A minibinder against a histidine triad nucleotide-binding protein

The binder covered a patch formed by a short helix near the target's N terminus and the loops around it, where isoleucines and a proline lay among charged side chains. The target was a histidine triad nucleotide-binding protein from Alphaproteobacteria, and the binder was an 89-residue helical miniprotein.

Target sequence: MIDIRNYNNENIFAKILRQEIPSKKIFENEYAYAFKDINPQAPIHVLIIPKKPFCSFADFSEKADEKFIFQFIRSINLIVKKLELKEGYRLITNIGKHGGQEVPHLHFHLLSGKSIGKMVSA

Starting binder sequence: SEEEERFLEFVEEILREAEEYLRRRGRAEPGAVERAREIIHRVVRKYGFPNKDPRMAAQVVVQVLVVVMGLDEEYAERVRRRVEEFIRQ

Folding the sequences together gives this model.
């Protein structure tokens, strides 16, 4: 079970941020790090993570200061612009067990390059 | 520890098979397997894999194999399952 509020800095995304494990970087600024997902579900599949230790969107929304929230959200749009996603995209973050969260560091999946399909099965 | 050494022997098998797979397809990059080995060994020793977190161990191995050796998604998913199965035994 993923802990969505008590951060453990030994998760794989924390290791990527410390450069202990390599990644295919797409974008980085003071607030956000973005890299290619190694198991892409679309022609463009990028993971976008905050450079601070937030477990999940729940954790982030409760604990991040206003400047970090603002700048991190703006950084997502900078990444969209860098990738020139003119036909649209899907942005997903999974929280906890029901959301299917697998890594206890907040991450957004940015998916594009084709129609991403239905939100859920009927 | 004995568990770490057993895991690293298993990882060596994974690395050799992955290199052969890539070599047969003309995709093996010189030095890539050695770099992947070094990173995995360093992380295993630092964090005490696999005892601490078997799912994390699989994530680390697969991440390094894909990024450093250029393994494709389908092969990497099979490796993930093999690592997870090895750890559960």
């Amino acid at each position: 079970m993923i802990d969505i509020r008590n951060y453990n800095n030994e998760n794989i995304f924390a290791k990527i941020l410390r450069q202990e494990i390599p990644s295919k970087k797409i974008f980085e600024n003071e607030y956000a790090y973005a890299f290619k997902d190694i198991n892409p579900q679309a022609p463009i599949h990028v993971l976008i993570i905050p450079k601070k230790p937030f477990c999940s969107f729940a954790d982030f929304s409760e604990k991040a200061d206003e400047k970090f929230i603002f700048q991190f959200i703006r950084s997502i749009n900078l990444i969209v612009k860098k990738l020139e996603l003119k036909e649209g995209y899907r942005l997903i973050t999974n929280i906890g067990k029901h959301g299917g969260q697998e890594v206890p560091h907040l991450h957004f999946h940015l998916l594009s390059g084709k129609s991403i399909g239905k939100m859920v099965s009927a | 520890s004995e568990e770490e050494e057993r895991f690293l022997e298993f990882v060596e098998e994974i690395l050799r098979e992955a290199e052969e797979y890539l070599r047969r397809r003309g995709r093996a990059e010189p030095g890539a397997v050695e770099r992947a080995r070094e990173i995995i060994h360093r992380v295993v020793r630092k964090y005490g894999f696999p005892n601490k977190d078997p799912r994390m161990a699989a994530q680390v191995v697969v991440q390094v194999l894909v990024v450093v050796m250029g393994l494709d998604e389908e092969y990497a998913e099979r490796v993930r399952r093999r690592v997870e199965e090895f750890i559960r035994q």

At the start, the binder's third helix lay across target Ile12, Ile21, Pro22 and Ile38, while its second helix met target Glu10, Lys15, Arg18 and Glu20. All structures and binding effects described here came from calculation, with no experimental measurement. Each trial edited the working design, meaning the best binder up to that point.

Trial 1. K52Y, M56R, Q59L and V66I were made together. Binder Lys52 had formed a salt bridge with target Glu10, Met56 had packed on target Asn11 and Ile12, Gln59 on Ile12, and Val66 on Ile38. Computed binding went down. Tyr52 and Arg56 found no lasting partner, Leu59 only grazed the target, and Ile66 stayed on Ile38. The lost contacts may have been responsible, and the edits were dropped.

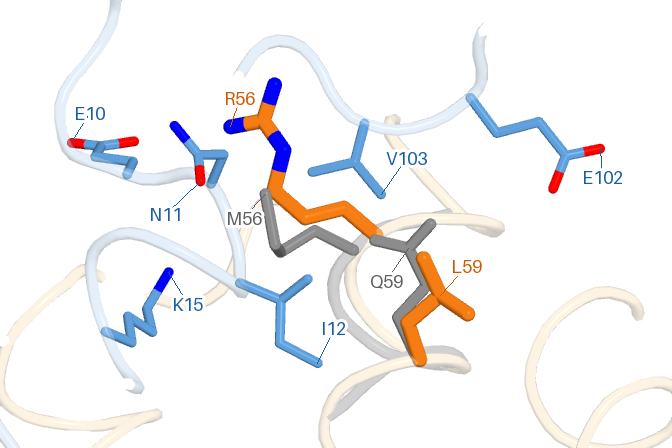
M56R and Q59L near target Glu10, Asn11, Ile12 and Val103, with old side chains in gray, new ones in orange and target residues in blue. Each close-up shows one of several predicted models, with close polar atoms joined by dashes; the discussion ignores those that don't recur across predictions.

Trial 2. The edits were V62S, Q63E, V68A and E77D. Binder Gln63 had packed on target Ile12, Ile21 and Ile38 and hydrogen-bonded to the Pro22 backbone. Val62 had brushed target Ile38, Val68 had touched Pro22, and Glu77 had no steady contact. The variant was a far poorer predicted binder and was set aside. It could not be placed reliably on the target. A charge among the isoleucines was one plausible cause.

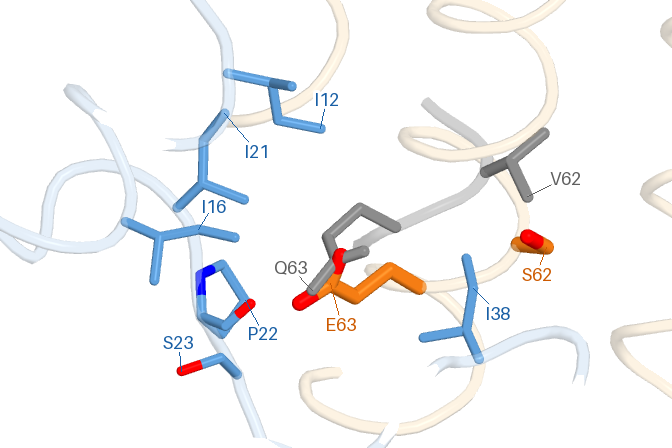
Q63E and V62S with target Ile12, Ile21, Pro22 and Ile38.

Trial 3. V68E alone changed a third-helix valine that had rested on target Pro22. The edit was computed to be favorable and entered the working design. Glu68 still packed on the proline, and binder Val43 gained contact with target Lys15. No new polar bond appeared, so the contacts did not fully explain the gain.

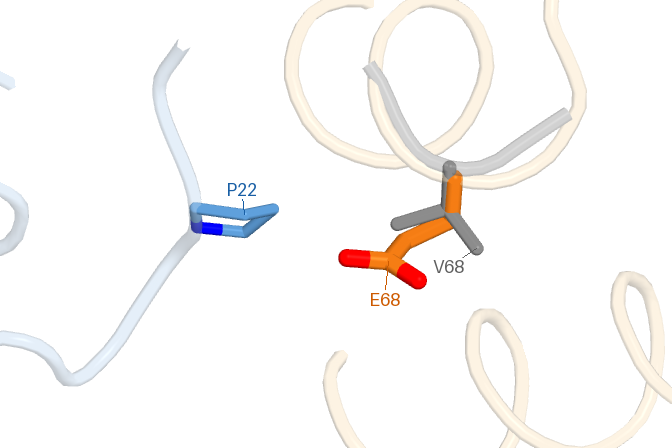
V68E beside target Pro22.

Trial 4. M56Q replaced a third-helix methionine that, in the working design, had touched target Pro104. It was predicted to stabilize the complex and was kept. Gln56 packed on target Ile12 and hydrogen-bonded to Lys15 and the Glu10 backbone. An amide probably suited this partly polar site by adding bonds that methionine could not supply.

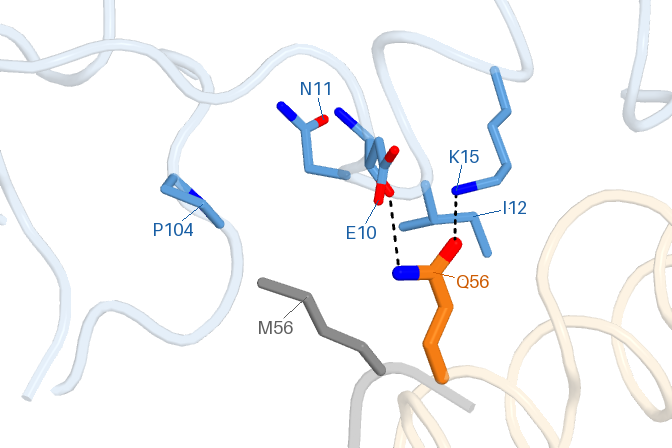
M56Q with target Glu10, Ile12, Lys15 and Pro104.

Trial 5. Q63R, V66H, V67K and E68Y altered the third helix. Binder Gln63 had bonded to the target's Pro22 backbone, Val66 had covered Ile38, Val67 had spanned Pro22, Ser23 and Lys24, and Glu68 had touched Pro22. Computed binding fell sharply, and none was retained. His66 and Lys67 made new hydrogen bonds and Tyr68 stayed on Pro22, but Arg63 lay among the isoleucines without the backbone bond. That loss, or added positive charge near target Lys24, may have outweighed the gains.

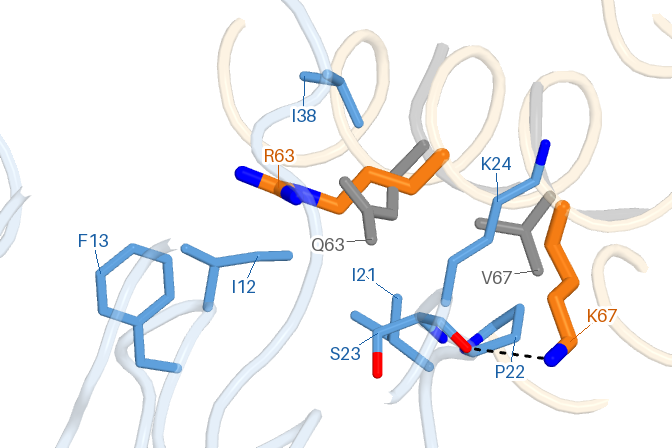
Q63R and V67K with target Ile21, Pro22, Ser23, Lys24 and Ile38.

Trial 6. I39V, K46Q, V67A and E73Q came next. Binder Ile39 had packed on target Pro22, Lys46 had paired with Glu20, Val67 had covered Pro22 through Lys24, and Glu73 had touched Pro40. The set was predicted to diminish binding greatly and was discarded. Val39 and Gln46 hardly reached the target, Ala67 kept only Pro22, and Gln73 touched target Asn39 and Pro40. Thinner packing and the missing salt bridge were likely costs.

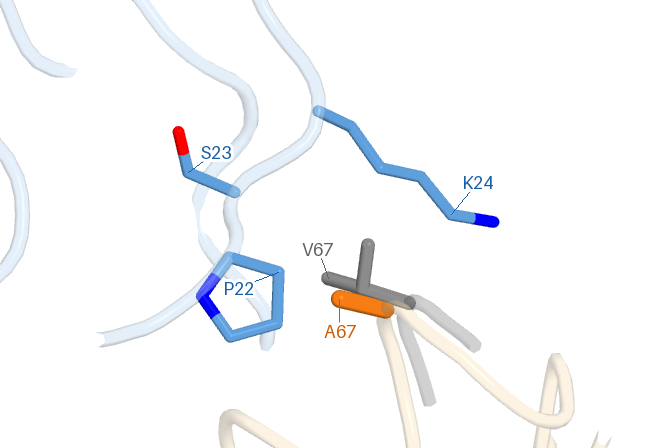
V67A against target Pro22, Ser23 and Lys24.

Trial 7. Q56D, Q59L, V67Y and E73R were combined. Binder Gln56 had bonded to target Glu10 and Lys15, Gln59 had skimmed Ile12, Val67 had covered Pro22 through Lys24, and Glu73 had touched Pro40. The combination was computed to be unfavorable and was not adopted. Asp56 formed a salt bridge with target Lys15, Leu59 packed on Ile12, and Tyr67 and Arg73 kept the old partners. However, binder Ile39 and Val64 left target Pro22, suggesting a disturbed fit there.

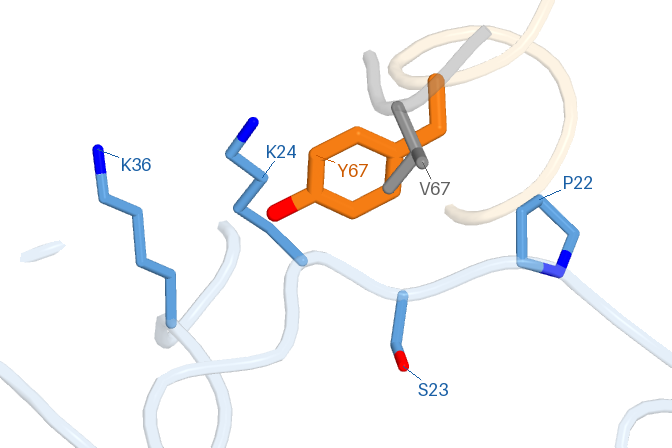
V67Y with target Pro22, Ser23, Lys24 and Lys36.

Trial 8. The edits were Y47L, Q59K, V60N and Q63E. Binder Tyr47, on the second helix, had packed on target Glu10, Lys15 and Glu20 and hydrogen-bonded to Arg18 and Glu20. Gln59 had skimmed target Ile12, while Val60 and Gln63 had shared Ile21. This was a much poorer predicted binder, and the working design stood. No dependable binding arrangement emerged. Leucine could not replace tyrosine's hydrogen bonds, and the nonpolar patch faced more polar groups, so several causes were possible.

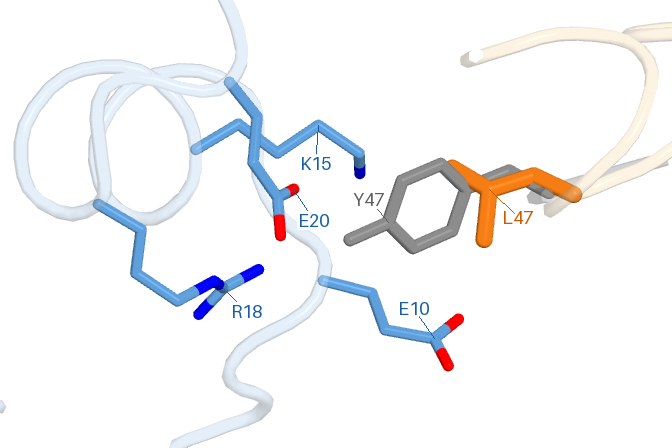
Y47L, laid onto the earlier design's pose, with target Glu10, Lys15, Arg18 and Glu20.

Trial 9. V62Y enlarged a third-helix residue that had packed on target Ile38. It was predicted to destabilize the complex, so valine remained. Tyr62 kept that packing and added a hydrogen bond to the Ile38 backbone. The contacts did not account for the decline, though the ring may have been awkward to accommodate.

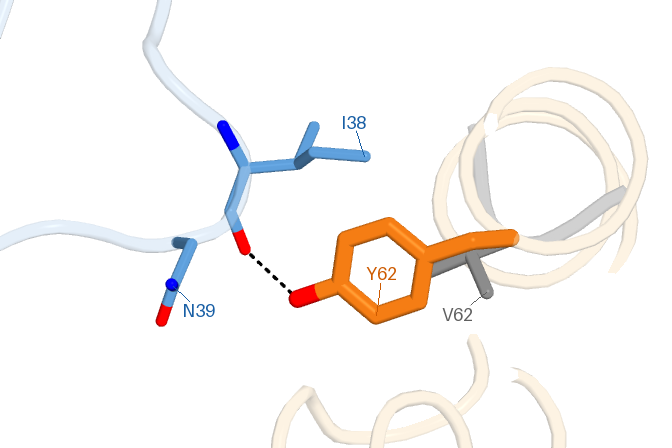
V62Y beside target Ile38 and Asn39.

Trial 10. K46R, V64I, V67Y and E73R were tested together. Binder Lys46 had paired with target Glu20, Val64 had touched Pro22, Val67 had covered Pro22 through Lys24, and Glu73 had met Pro40. Computed binding declined, and the set was dropped. Arg46 preserved the salt bridge, Ile64 moved to target Ile21, and Arg73 bonded to the Pro40 backbone. Tyr67 kept valine's partners, but binder Ile39 again lost target Pro22, perhaps through crowding.

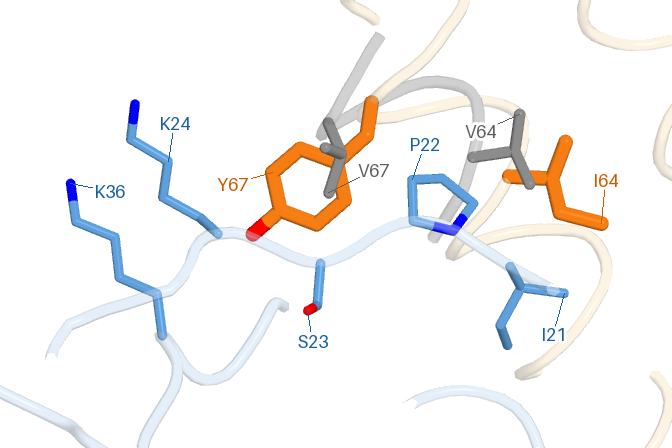
V67Y and V64I with target Ile21, Pro22, Ser23 and Lys24.

Trial 11. The edits were E12D, Q56E, Q59M and E73Q. Binder Glu12, on the first helix, had no steady contact. Gln56 had bonded to target Glu10 and Lys15, Gln59 had skimmed Ile12, and Glu73 had touched Pro40. The set was predicted to boost binding and became the working design. Glu56 packed on target Asn11 and Ile12 and accepted a hydrogen bond from the Ile12 backbone. Met59 reached target Val103, Gln73 bonded to target Asn39, and Asp12 stayed clear. Any of the new contacts could have contributed.

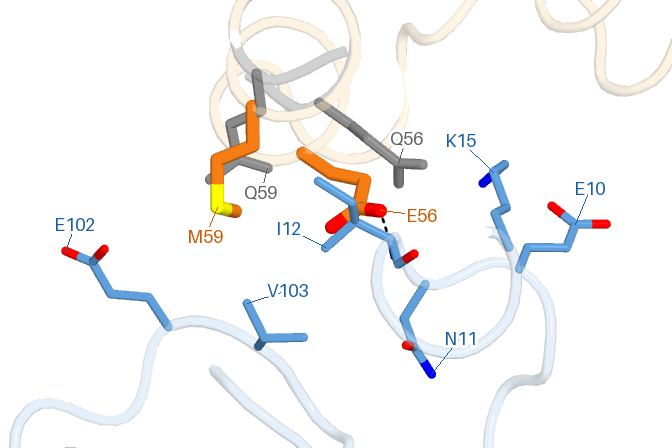
Q56E and Q59M with target Asn11, Ile12, Lys15 and Val103.

Trial 12. Q63P replaced the binder glutamine that had packed on target Ile12, Ile21 and Ile38 and bonded to the Pro22 backbone. It was computed to be strongly unfavorable and was rejected. Pro63 touched only Ile38, and binder Val60 lost target Ile12 and Ile21. Besides removing the hydrogen bond, proline probably distorted the helix.

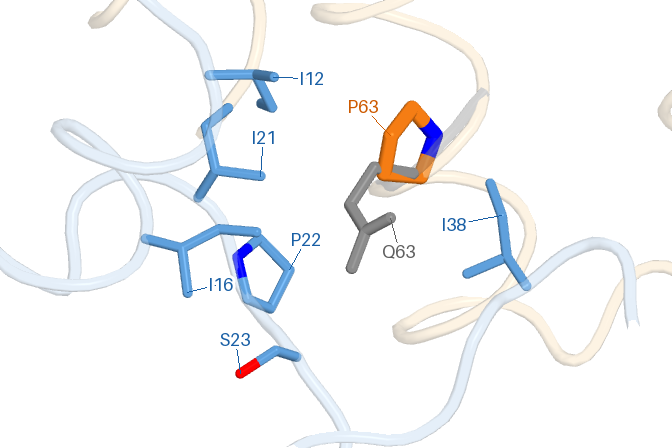
Q63P with target Ile12, Ile21, Pro22 and Ile38.

Trial 13. V62T put a hydroxyl on the binder side chain that had rested on target Ile38. Computed binding was essentially unchanged, and valine was retained. Thr62 made only glancing contact with Ile38, suggesting that this packing contributed little and that a residue of similar size was tolerated.

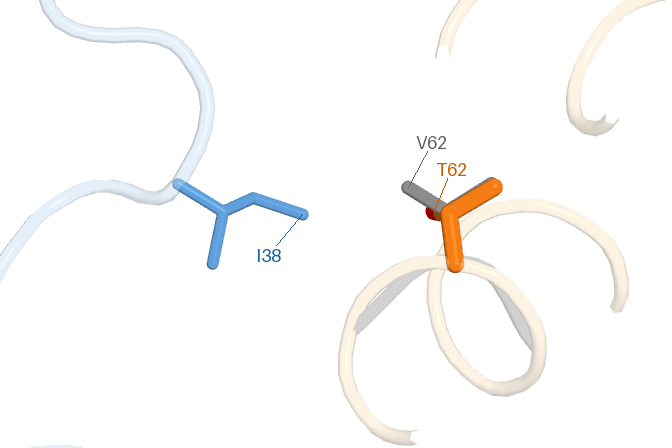
V62T beside target Ile38.

Trial 14. K52A shortened a binder loop residue that by now only brushed target Glu10. The edit was computed to be neutral and was not carried forward. Ala52 had no steady contact. The starting salt bridge had already faded, so there was presumably little to lose.

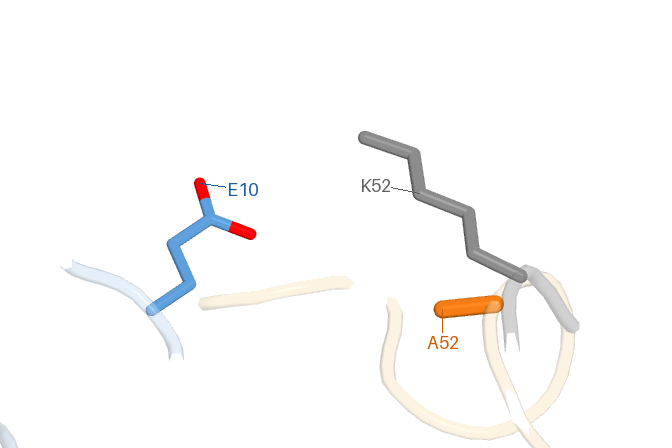
K52A near target Glu10.

Trial 15. V67Y alone replaced the binder valine lying on target Pro22, Ser23 and Lys24. The variant was a poorer predicted binder, so valine stayed. Tyr67 touched the same residues, but binder Ile39 lost target Pro22 and binder Gln63 lost target Ile12. The ring apparently disturbed neighboring packing, which may also have contributed in trials 7 and 10.

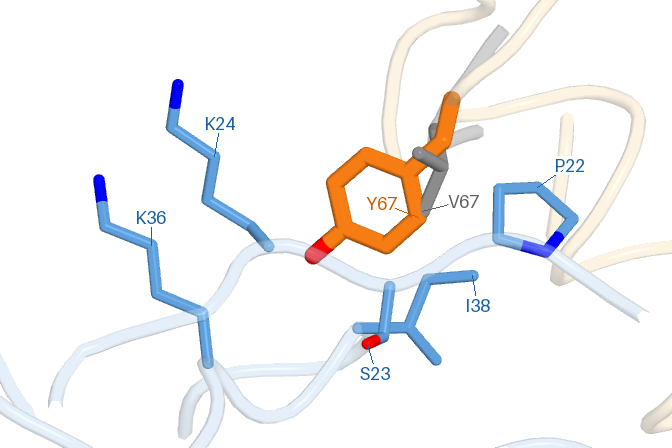
V67Y with target Pro22, Ser23, Lys24 and Ile38.

Trial 16. Q63V put a nonpolar residue where the binder's glutamine had joined isoleucine packing to a hydrogen bond with target Pro22. Computed binding dropped steeply, and the edit was discarded. Val63 still touched target Ile12, Ile21 and Ile38 but could not make the bond, implying that packing alone was insufficient.

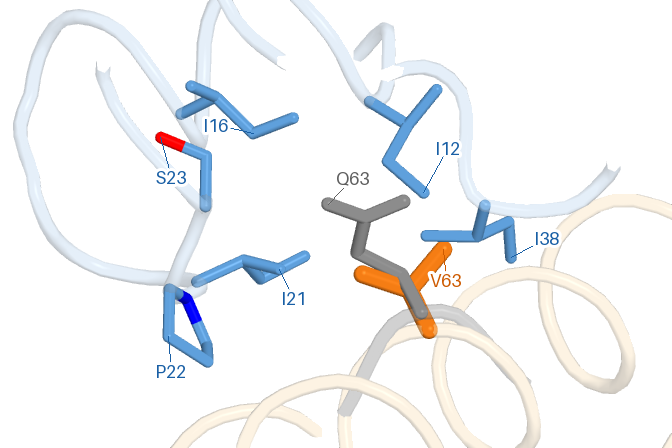
Q63V with target Ile12, Ile21, Pro22 and Ile38.

Trial 17. Q63N shortened the same glutamine, between the target's isoleucines and Pro22, while preserving its amide. It was predicted to diminish binding, though less severely than valine, and was not kept. Asn63 held the backbone bond and target Ile12 but lost Ile21 and Ile38. Glutamine's length seemed necessary to bond and pack fully at once.

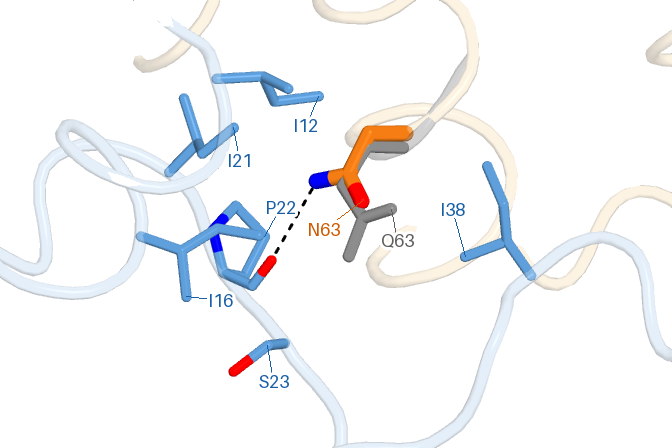
Q63N with target Ile12, Ile21, Pro22 and Ile38.

Trial 18. E56L, Q63V, V66A and Q73M were combined. Binder Glu56, Gln63 and Gln73 had hydrogen-bonded to target Ile12, Pro22 and Asn39, respectively, and Val66 had packed on Ile38. The set was predicted to destabilize the complex severely and was dropped. The replacements all touched the target, but those hydrogen bonds vanished. Q63V, costly alone, probably explained much of the loss.

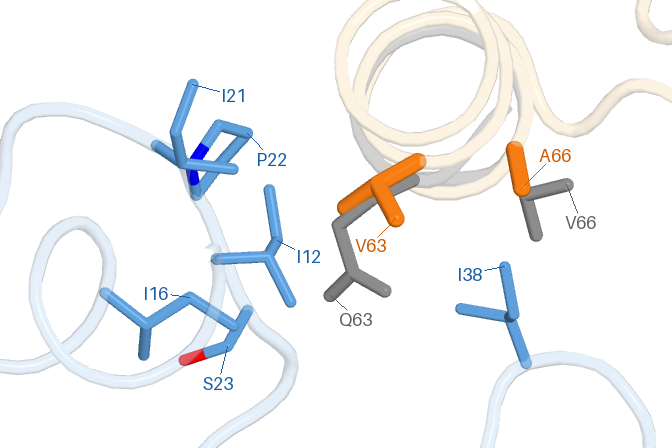
Q63V and V66A with target Ile12, Ile21, Pro22 and Ile38.

The best design was that of trial 11, a far better predicted binder than the start, with a confidently modelled interface. It carried E12D, M56E, Q59M, V68E and E73Q.

Final binder sequence: SEEEERFLEFVDEILREAEEYLRRRGRAEPGAVERAREIIHRVVRKYGFPNKDPREAAMVVVQVLVVEMGLDQEYAERVRRRVEEFIRQ

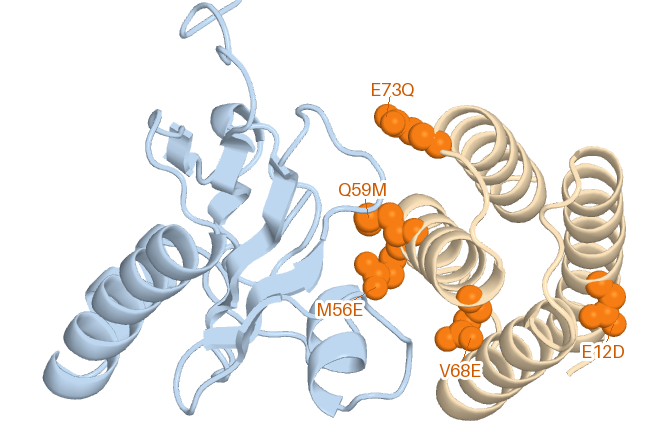
The final complex, with the target in pale blue, the binder in pale orange and side chains differing from the start as orange spheres.

Above all, the predictions favored glutamine at binder position 63, long enough to pack among target Ile12, Ile21 and Ile38 while bonding to the Pro22 backbone. Around it they favored compact aliphatic residues: binder Ile39 and valines at 60, 62, 64, 66 and 67. Binder Tyr47 and Lys46 served the charged edge at target Arg18 and Glu20, although neither was tested alone.

At the margins, the predictions favored glutamine or glutamate at binder position 56, bonding to the target backbone around Ile12, and glutamate at 68. Met59 and Gln73 were supported only as part of a group, while Lys52 appeared dispensable. They disfavored tyrosine at 62 or 67, proline or shorter side chains at 63, and combinations that put charge into the isoleucine patch or stripped away hydrogen bonds.